Side-chain replacements in a nanobody directed at a Stenotrophomonas DUF2188 protein

The site on the target, a DUF2188 domain-containing protein from Stenotrophomonas, sets a helix beside beta strands and mixes nonpolar side chains with charged groups and exposed backbone. A binder has to fit this uneven surface while compensating any polar group that it removes from water. All structures and binding outcomes described here came from prediction, and none was measured.

Target sequence: MVITVQCKARHWSVLHPQSPDVARYARGAEAFDAAAALALEHHRRTGQRSTVRVEALGNSVEALHVGG

Starting nanobody (VHH) sequence: QVQLQESGGGLVQPGGSLRLSCAASGFTFSDYYMYWVRQAPEKGLEWVSTISDSGGKIYYKDSVKGRFTVSRDNAKNTLYLQMNSLKPEDAAQYYCARLDFDGDELAYRGQGTQVTVSS

Predicted starting complex, target first:
């Protein structure tokens, strides 16, 4: 499962592939922490690989990867 | 200019230990989450660990958890990775990186430091 932390127009969002709602945050660190909690919980509950991808300005990095 | 310089790599036997250092300059180190990645020959970059700006939140790749400890000294602008119980699969070029939440810059990393584990 890949959870995305995205910055557009200096607004930070956490995009969960299994949720229609987009959680928004004032700071990237807050968004990352929320995404990390979701990824770790998903891996703990399911044993499945979970990743936090940080995306901004056409660039991306995988800054957390559990179960893989 | 943002600069990151890794050091502390070397050759160790399986089960051995190394401590990597990452000297940071050119930015306010204490404002940024930092992370370690590694790259073995013919492989992509692999995430190892992430540490929050204060050091209060720490995340590890499963295969290194319990063996590696990331830490930081914000007064010395230095990031550390203590690697214990090293295995052949840990052999790689290790890079420290700044996690760029502003989105203006790619993740900065240094030239890396080589960790070799003899079998």
């Amino acid at each position: 499962m890949v959870i995305t932390v995205q910055c557009k127009a200096r607004h930070w969002s956490v995009l969960h592939p299994q949720s229609p709602d987009v959680a928004r945050y004032a700071r990237g660190a807050e968004a990352f922490d929320a995404a990390a909690a979701l990824a770790l919980e998903h891996h703990r509950r399911t044993g499945q690989r979970s990743t936090v991808r940080v995306e901004a300005l056409g660039n991306s990095v995988e800054a957390l990867h559990v179960g893989g | 200019q943002v600069q990151l310089q890794e050091s502390g790599g070397g050759l160790v036997q399986p089960g051995g230990s190394l401590r990597l250092s990452c000297a940071a300059s050119g930015f306010t180190f204490s404002d940024y989450y930092m992370y370690w990645v590694r790259q073995a020959p013919e492989k992509g970059l692999e995430w190892v660990s992430t540490i929050s700006d204060s050091g209060g939140k720490i995340y590890y790749k499963d295969s290194v958890k319990g063996r590696f400890t990331v830490s930081r000294d914000n007064a010395k602008n230095t990031l550390y990775l203590q690697m214990n119980s090293l295995k052949p699969e840990d052999a790689a070029q290790y890079y420290c990186a700044r996690l760029d939440f502003d989105g203006d810059e790619l993740a900065y990393r240094g030239q890396g430091t080589q960790v070799t584990v003899s079998s």

Residues were numbered sequentially along each chain, without an antibody numbering scheme. In the starting model, all three CDR loops met the target, as did framework residues Trp47 and Asp62. Each mutant was made from the best design so far and compared with it.

F101V changed a CDR3 phenylalanine that lay against target Trp12, Gly28, Ala29 and Phe32. The replacement was predicted to weaken the interaction. No reliable bound arrangement emerged, and the short, beta-branched valine may have been unable to reach across this patch.

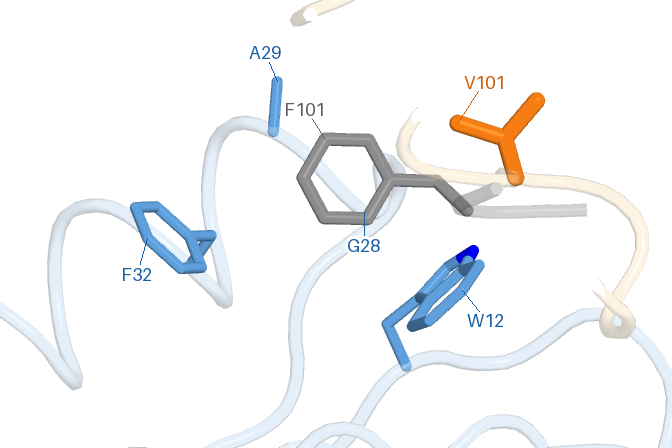
F101V beside target Trp12, Gly28, Ala29 and Phe32, with the old side chain in gray, the new one in orange and target residues in blue. Dashes in these pictures mark polar contacts in a single prediction; a bond that most other predictions lack is treated as absent in the text.

Y59Q replaced a CDR2 tyrosine that rested on target Phe32, Ala36, Leu40 and Leu64. The expected effect on affinity was detrimental. The mutant could not be placed with confidence, plausibly because a flexible amide covers nonpolar side chains poorly compared with a ring.

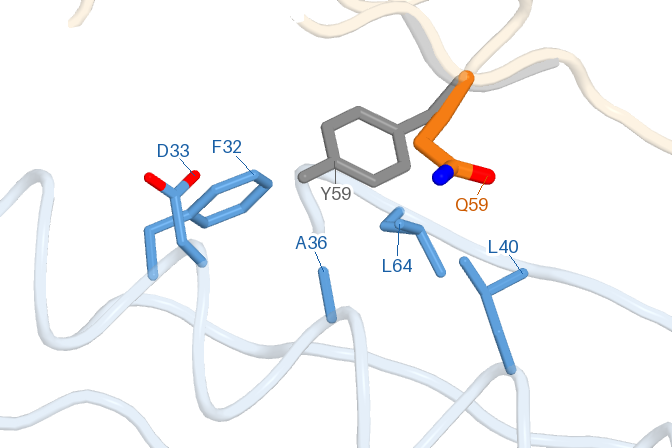
Y59Q laid onto the earlier design's pose, with target Phe32, Asp33, Ala36, Leu40 and Leu64.

F101L returned to the phenylalanine contacting target Trp12, Gly28, Ala29 and Phe32. This mutant showed a large computed gain in affinity and became the best design so far. Leucine kept those contacts, added target Val54 and formed a backbone-to-backbone hydrogen bond with target Gly28. Longer than valine and less bulky than phenylalanine, it probably filled the patch while letting the loop settle closer.

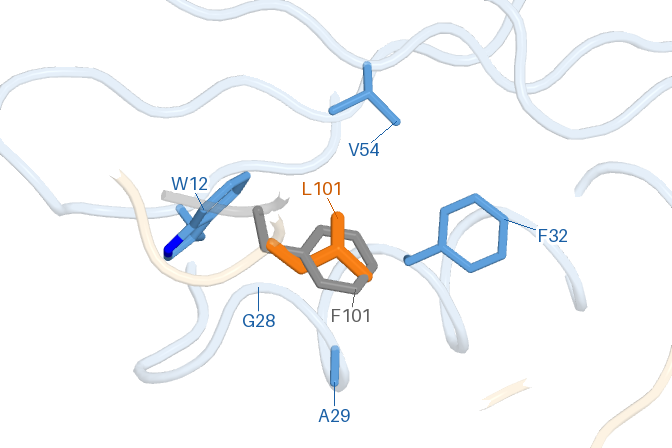
F101L with target Trp12, Gly28, Ala29, Phe32 and Val54.

D100S/L106I altered two CDR3 residues: Asp100, which grazed target Trp12, and Leu106, which lay along target Val54, Asn59, Ser60 and Val61. Predicted affinity turned out much lower. Ser100 still grazed the tryptophan, whereas Ile106 lost the strand contacts and only brushed target Leu57. Branching near the backbone may have spoiled that fit, although the two replacements were not separated.

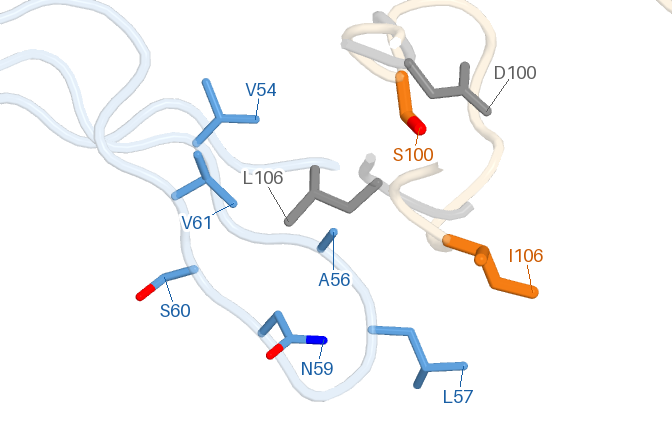
D100S/L106I with target Val54, Leu57, Asn59, Ser60 and Val61.

Y59W enlarged the CDR2 ring that now covered target Ala36, Leu40 and Leu64. Affinity was estimated to be far below that of the best design so far. No dependable complex was obtained, so the cause was unclear, though the indole may have been hard to accommodate in this particular sequence.

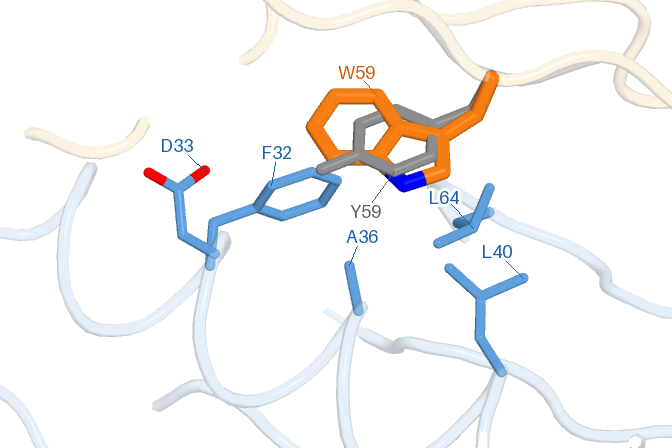
Y59W with target Phe32, Asp33, Ala36, Leu40 and Leu64.

G103L added a side chain to a CDR3 glycine in marginal contact with target Trp12. Modelled binding dropped sharply, and the nanobody had no well-defined position on the target. Leucine may have disturbed the loop, but there were no contacts to show how.

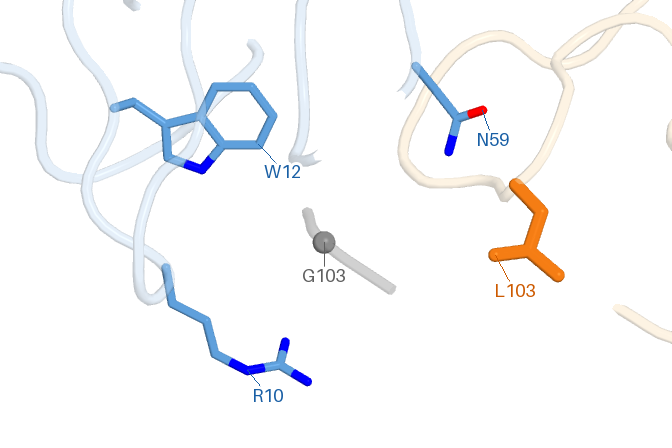
G103L laid onto the earlier design's pose, with target Arg10, Trp12 and Asn59.

D102H replaced a CDR3 aspartate that lightly touched target Arg10, Trp12 and Gly28. It was predicted to strengthen the interaction and was carried forward with F101L. His102 itself only skimmed target Trp12. Elsewhere, binder Tyr59 regained target Phe32 and binder Asp62 regained a hydrogen bond to target His43, while binder Leu106 left target Val54, Asn59 and Ser60. The benefit may therefore have come from a shift in how the whole nanobody sat.

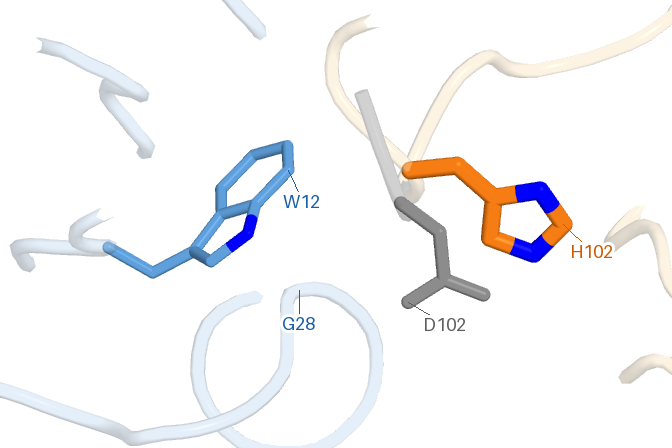
D102H with target Trp12 and Gly28.

Y33D changed a CDR1 tyrosine that lay against target Ala29 and Phe32 and hydrogen-bonded to target Asp33. The expected effect on affinity was strongly detrimental, and no credible pose remained. Loss of the ring and repulsion between the new carboxylate and the target's aspartate probably both contributed.

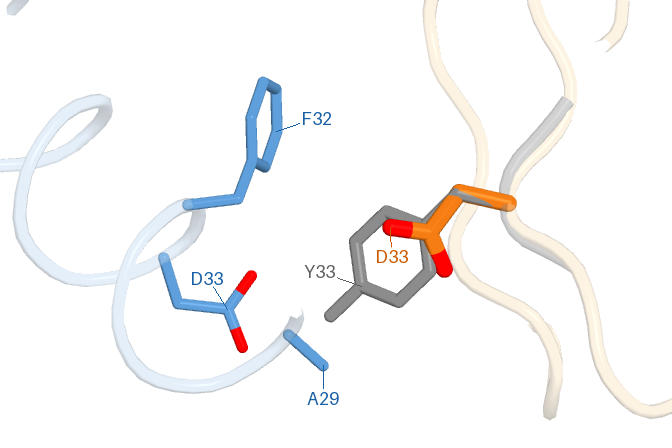
Y33D laid onto the earlier design's pose, with target Ala29, Phe32 and Asp33.

L99H replaced a CDR3 leucine nestled among target Phe32, Val54 and Ala63. The mutant showed a large computed loss in affinity. Its placement was uncertain, consistent with a polar imidazole being poorly suited to a space lined by nonpolar side chains.

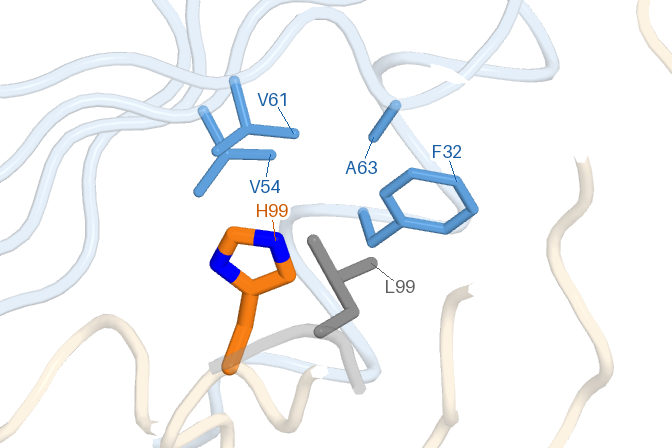
L99H with target Phe32, Val54, Val61 and Ala63.

Y33F removed only the hydroxyl from the tyrosine contacting target Ala29, Phe32 and Asp33. Predicted affinity came out lower. The ring stayed on target Ala29 and Phe32, but the hydrogen bond to target Asp33 disappeared, as did that between binder Asp62 and target His43. This suggested that the hydroxyl contributed something beyond the packing of the ring.

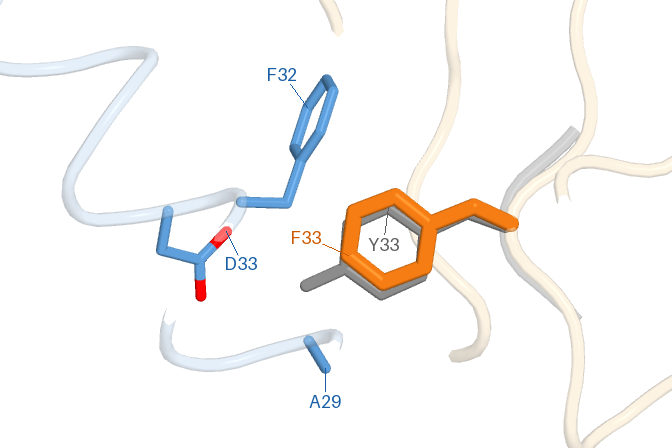
Y33F with target Ala29, Phe32 and Asp33.

A107S added a hydroxyl to a CDR3 alanine at the fringe of target Asn59 and Val61. Affinity was estimated to be close to that of the best design so far, and the replacement was not kept. Serine made only glancing contact with target Val61, so the position was probably too peripheral for a small change to matter.

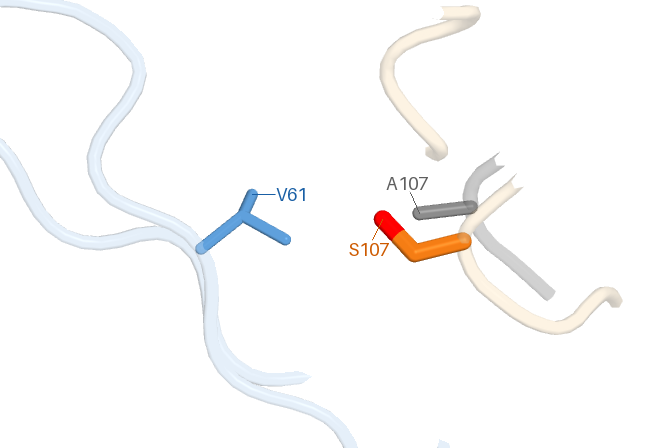
A107S with target Val61.

Y59W/D100S combined two replacements seen earlier. Binder Tyr59 at this stage covered target Phe32, Ala36, Leu40 and Leu64 and hydrogen-bonded to target Asp33, while binder Asp100 brushed target Trp12, Val54 and Ala56. Modelled binding rose, and both replacements joined F101L and D102H. Trp59 lay on target Phe32, Ala36 and Leu64 without the hydrogen bond, Ser100 kept the same faint contacts, and binder Asp62 lost its bond to target His43. These contacts did not explain the gain. Y59W had fared badly alone, so its effect appeared to depend on Ser100, His102 or both.

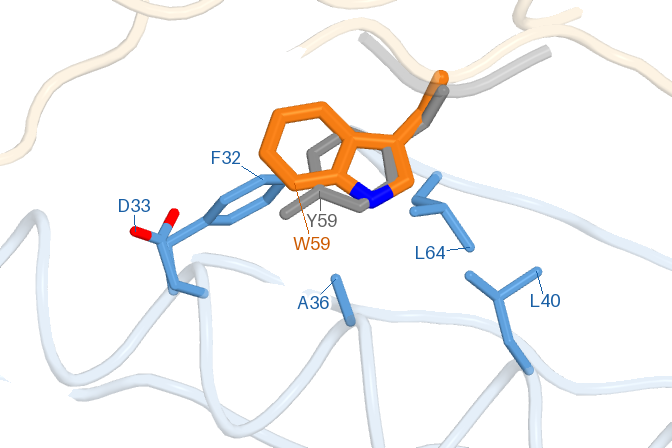
Y59W, from the Y59W/D100S mutant, with target Phe32, Asp33, Ala36, Leu40 and Leu64.

K57R/D104G changed a CDR2 lysine that formed a salt bridge with target Asp33 and a CDR3 aspartate that scarcely reached target Leu57. The pair was predicted to weaken the interaction. Arginine preserved the salt bridge and glycine stayed near the same leucine, leaving no evident cause in the contacts. A bulkier cation or a more flexible loop could have been responsible.

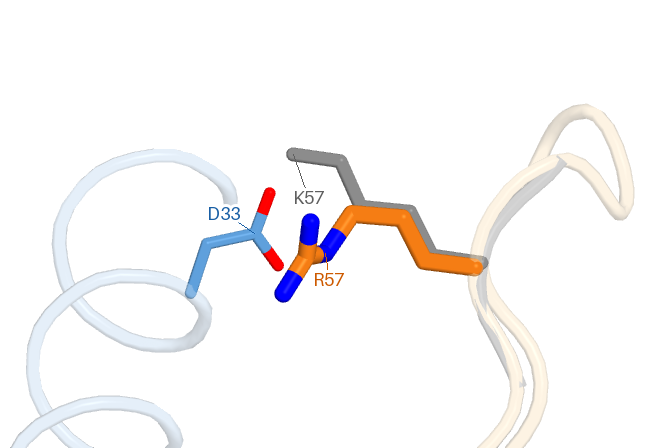
K57R, from the K57R/D104G mutant, with target Asp33.

Y33T/L101R replaced both the tyrosine on target Ala29, Phe32 and Asp33 and the leucine on target Trp12, Gly28, Phe32 and Val54. The expected effect on affinity was severely detrimental, and no trustworthy complex resulted. Threonine was probably too short to do the work of tyrosine, and arginine brought charge to a nonpolar patch, but their shares of the loss were unknown.

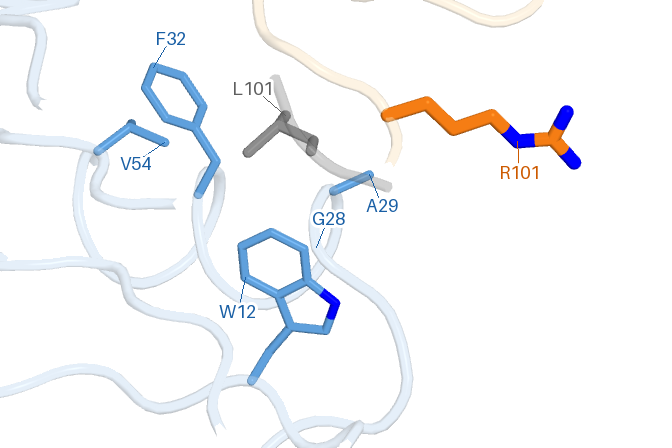
L101R, from the Y33T/L101R mutant laid onto the earlier design's pose, with target Trp12, Gly28, Phe32 and Val54.

Y35D changed a CDR1 tyrosine that leaned on target Val61. The mutant showed a large computed loss in affinity. Aspartate only grazed target Ala63, and binder Leu99 lost contact with target Val54. The ring may thus have both covered the strand and supported the neighboring packing, which a small charged group could not do.

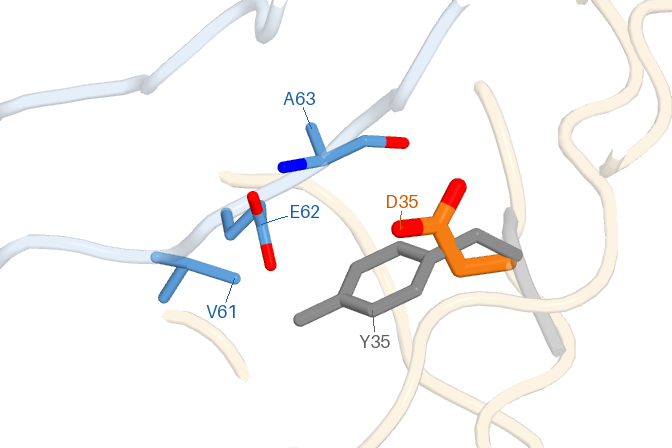
Y35D with target Val61, Glu62 and Ala63.

G103Y placed a ring on the CDR3 glycine, then in slight contact with target Cys7, Trp12 and Leu57. Predicted affinity turned out essentially unchanged, and glycine was retained. Tyrosine packed against target Cys7, Arg10 and Trp12 and hydrogen-bonded to the backbone of that arginine. A cost in loop conformation may have offset these contacts. Its tolerance also argued against size alone as the explanation for G103L, although that mutant had a different background.

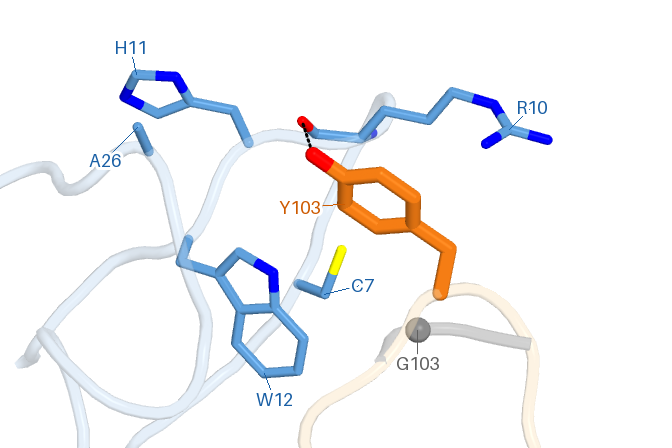
G103Y with target Cys7, Arg10, His11, Trp12 and Ala26.

Y33M substituted a flexible chain for the tyrosine that met target Ala29 and Phe32 and bonded to target Asp33. Affinity was estimated to be far lower than that of the best design so far. The binding geometry was unresolved. Set beside the milder loss with phenylalanine, this suggested that the position needed a flat ring as well as a hydroxyl.

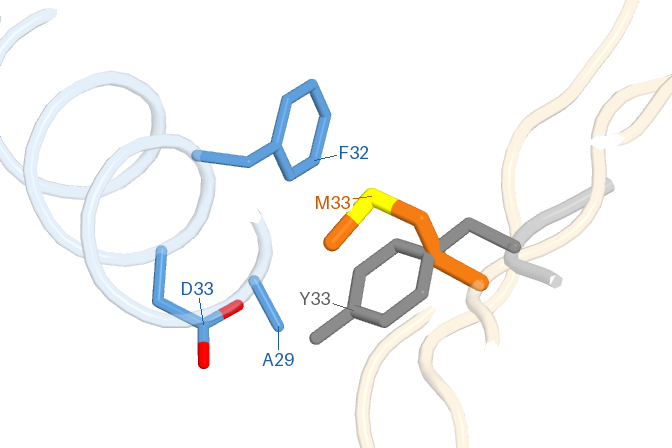
Y33M with target Ala29, Phe32 and Asp33.

W59Y/D104N reverted the tryptophan on target Phe32, Ala36 and Leu64 and neutralized the aspartate at the edge of target Leu57. Modelled binding dropped. Tyr59 kept the tryptophan's partners and added target Leu40, while Asn104 remained marginal, so the contacts offered no explanation. Tryptophan may have suited this background better, or the charge of binder Asp104, also removed in K57R/D104G, may have mattered.

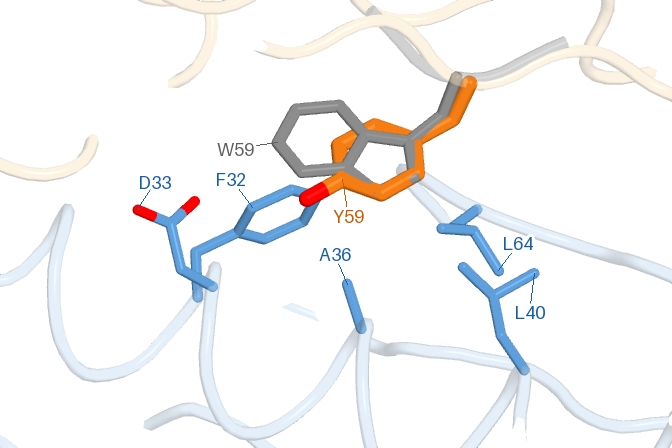
W59Y, from the W59Y/D104N mutant, with target Phe32, Asp33, Ala36, Leu40 and Leu64.

The best design overall was Y59W/D100S/F101L/D102H. It was predicted to bind far better than the starting nanobody, and its interface was modelled with confidence.

Final sequence: QVQLQESGGGLVQPGGSLRLSCAASGFTFSDYYMYWVRQAPEKGLEWVSTISDSGGKIWYKDSVKGRFTVSRDNAKNTLYLQMNSLKPEDAAQYYCARLSLHGDELAYRGQGTQVTVSS

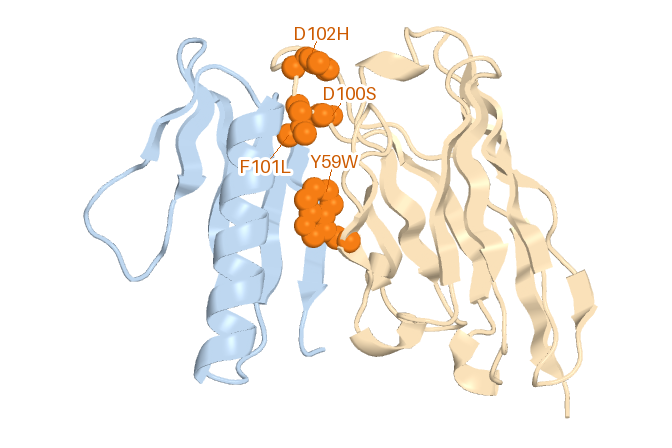
The whole final complex, with the target in pale blue, the binder in pale orange and the Y59W/D100S/F101L/D102H side chains as orange spheres.

Taken together, the predictions favored a binder that surrounded target Phe32 and the adjacent strands with nonpolar side chains of suitable shape. Leucine at binder position 101 gave the largest predicted gain, outperforming both phenylalanine and valine. Leucine was also preferred at binder position 99, tyrosine at 35 and an aromatic ring at 59, where tryptophan was favored only alongside Ser100 and His102.

The favored polar contacts centered on target Asp33, which accepted a hydrogen bond from binder Tyr33 and formed a salt bridge with binder Lys57. Binder Trp47 and Thr50 bonded to the backbone of target Ala63, and binder Lys61 and Asp62 to that of target Gly68 and Gly67, respectively, although these binder positions were never varied. Extra contacts from tyrosine at binder position 103, or a hydroxyl at 107, brought no expected benefit. The predictions argued against replacing binder Tyr33, against leucine at 103, and against polar or charged side chains in place of the packing residues at 35, 59 and 99. On the weaker evidence of paired replacements, they also disfavored arginine at 101, isoleucine at 106 and the loss of Asp104.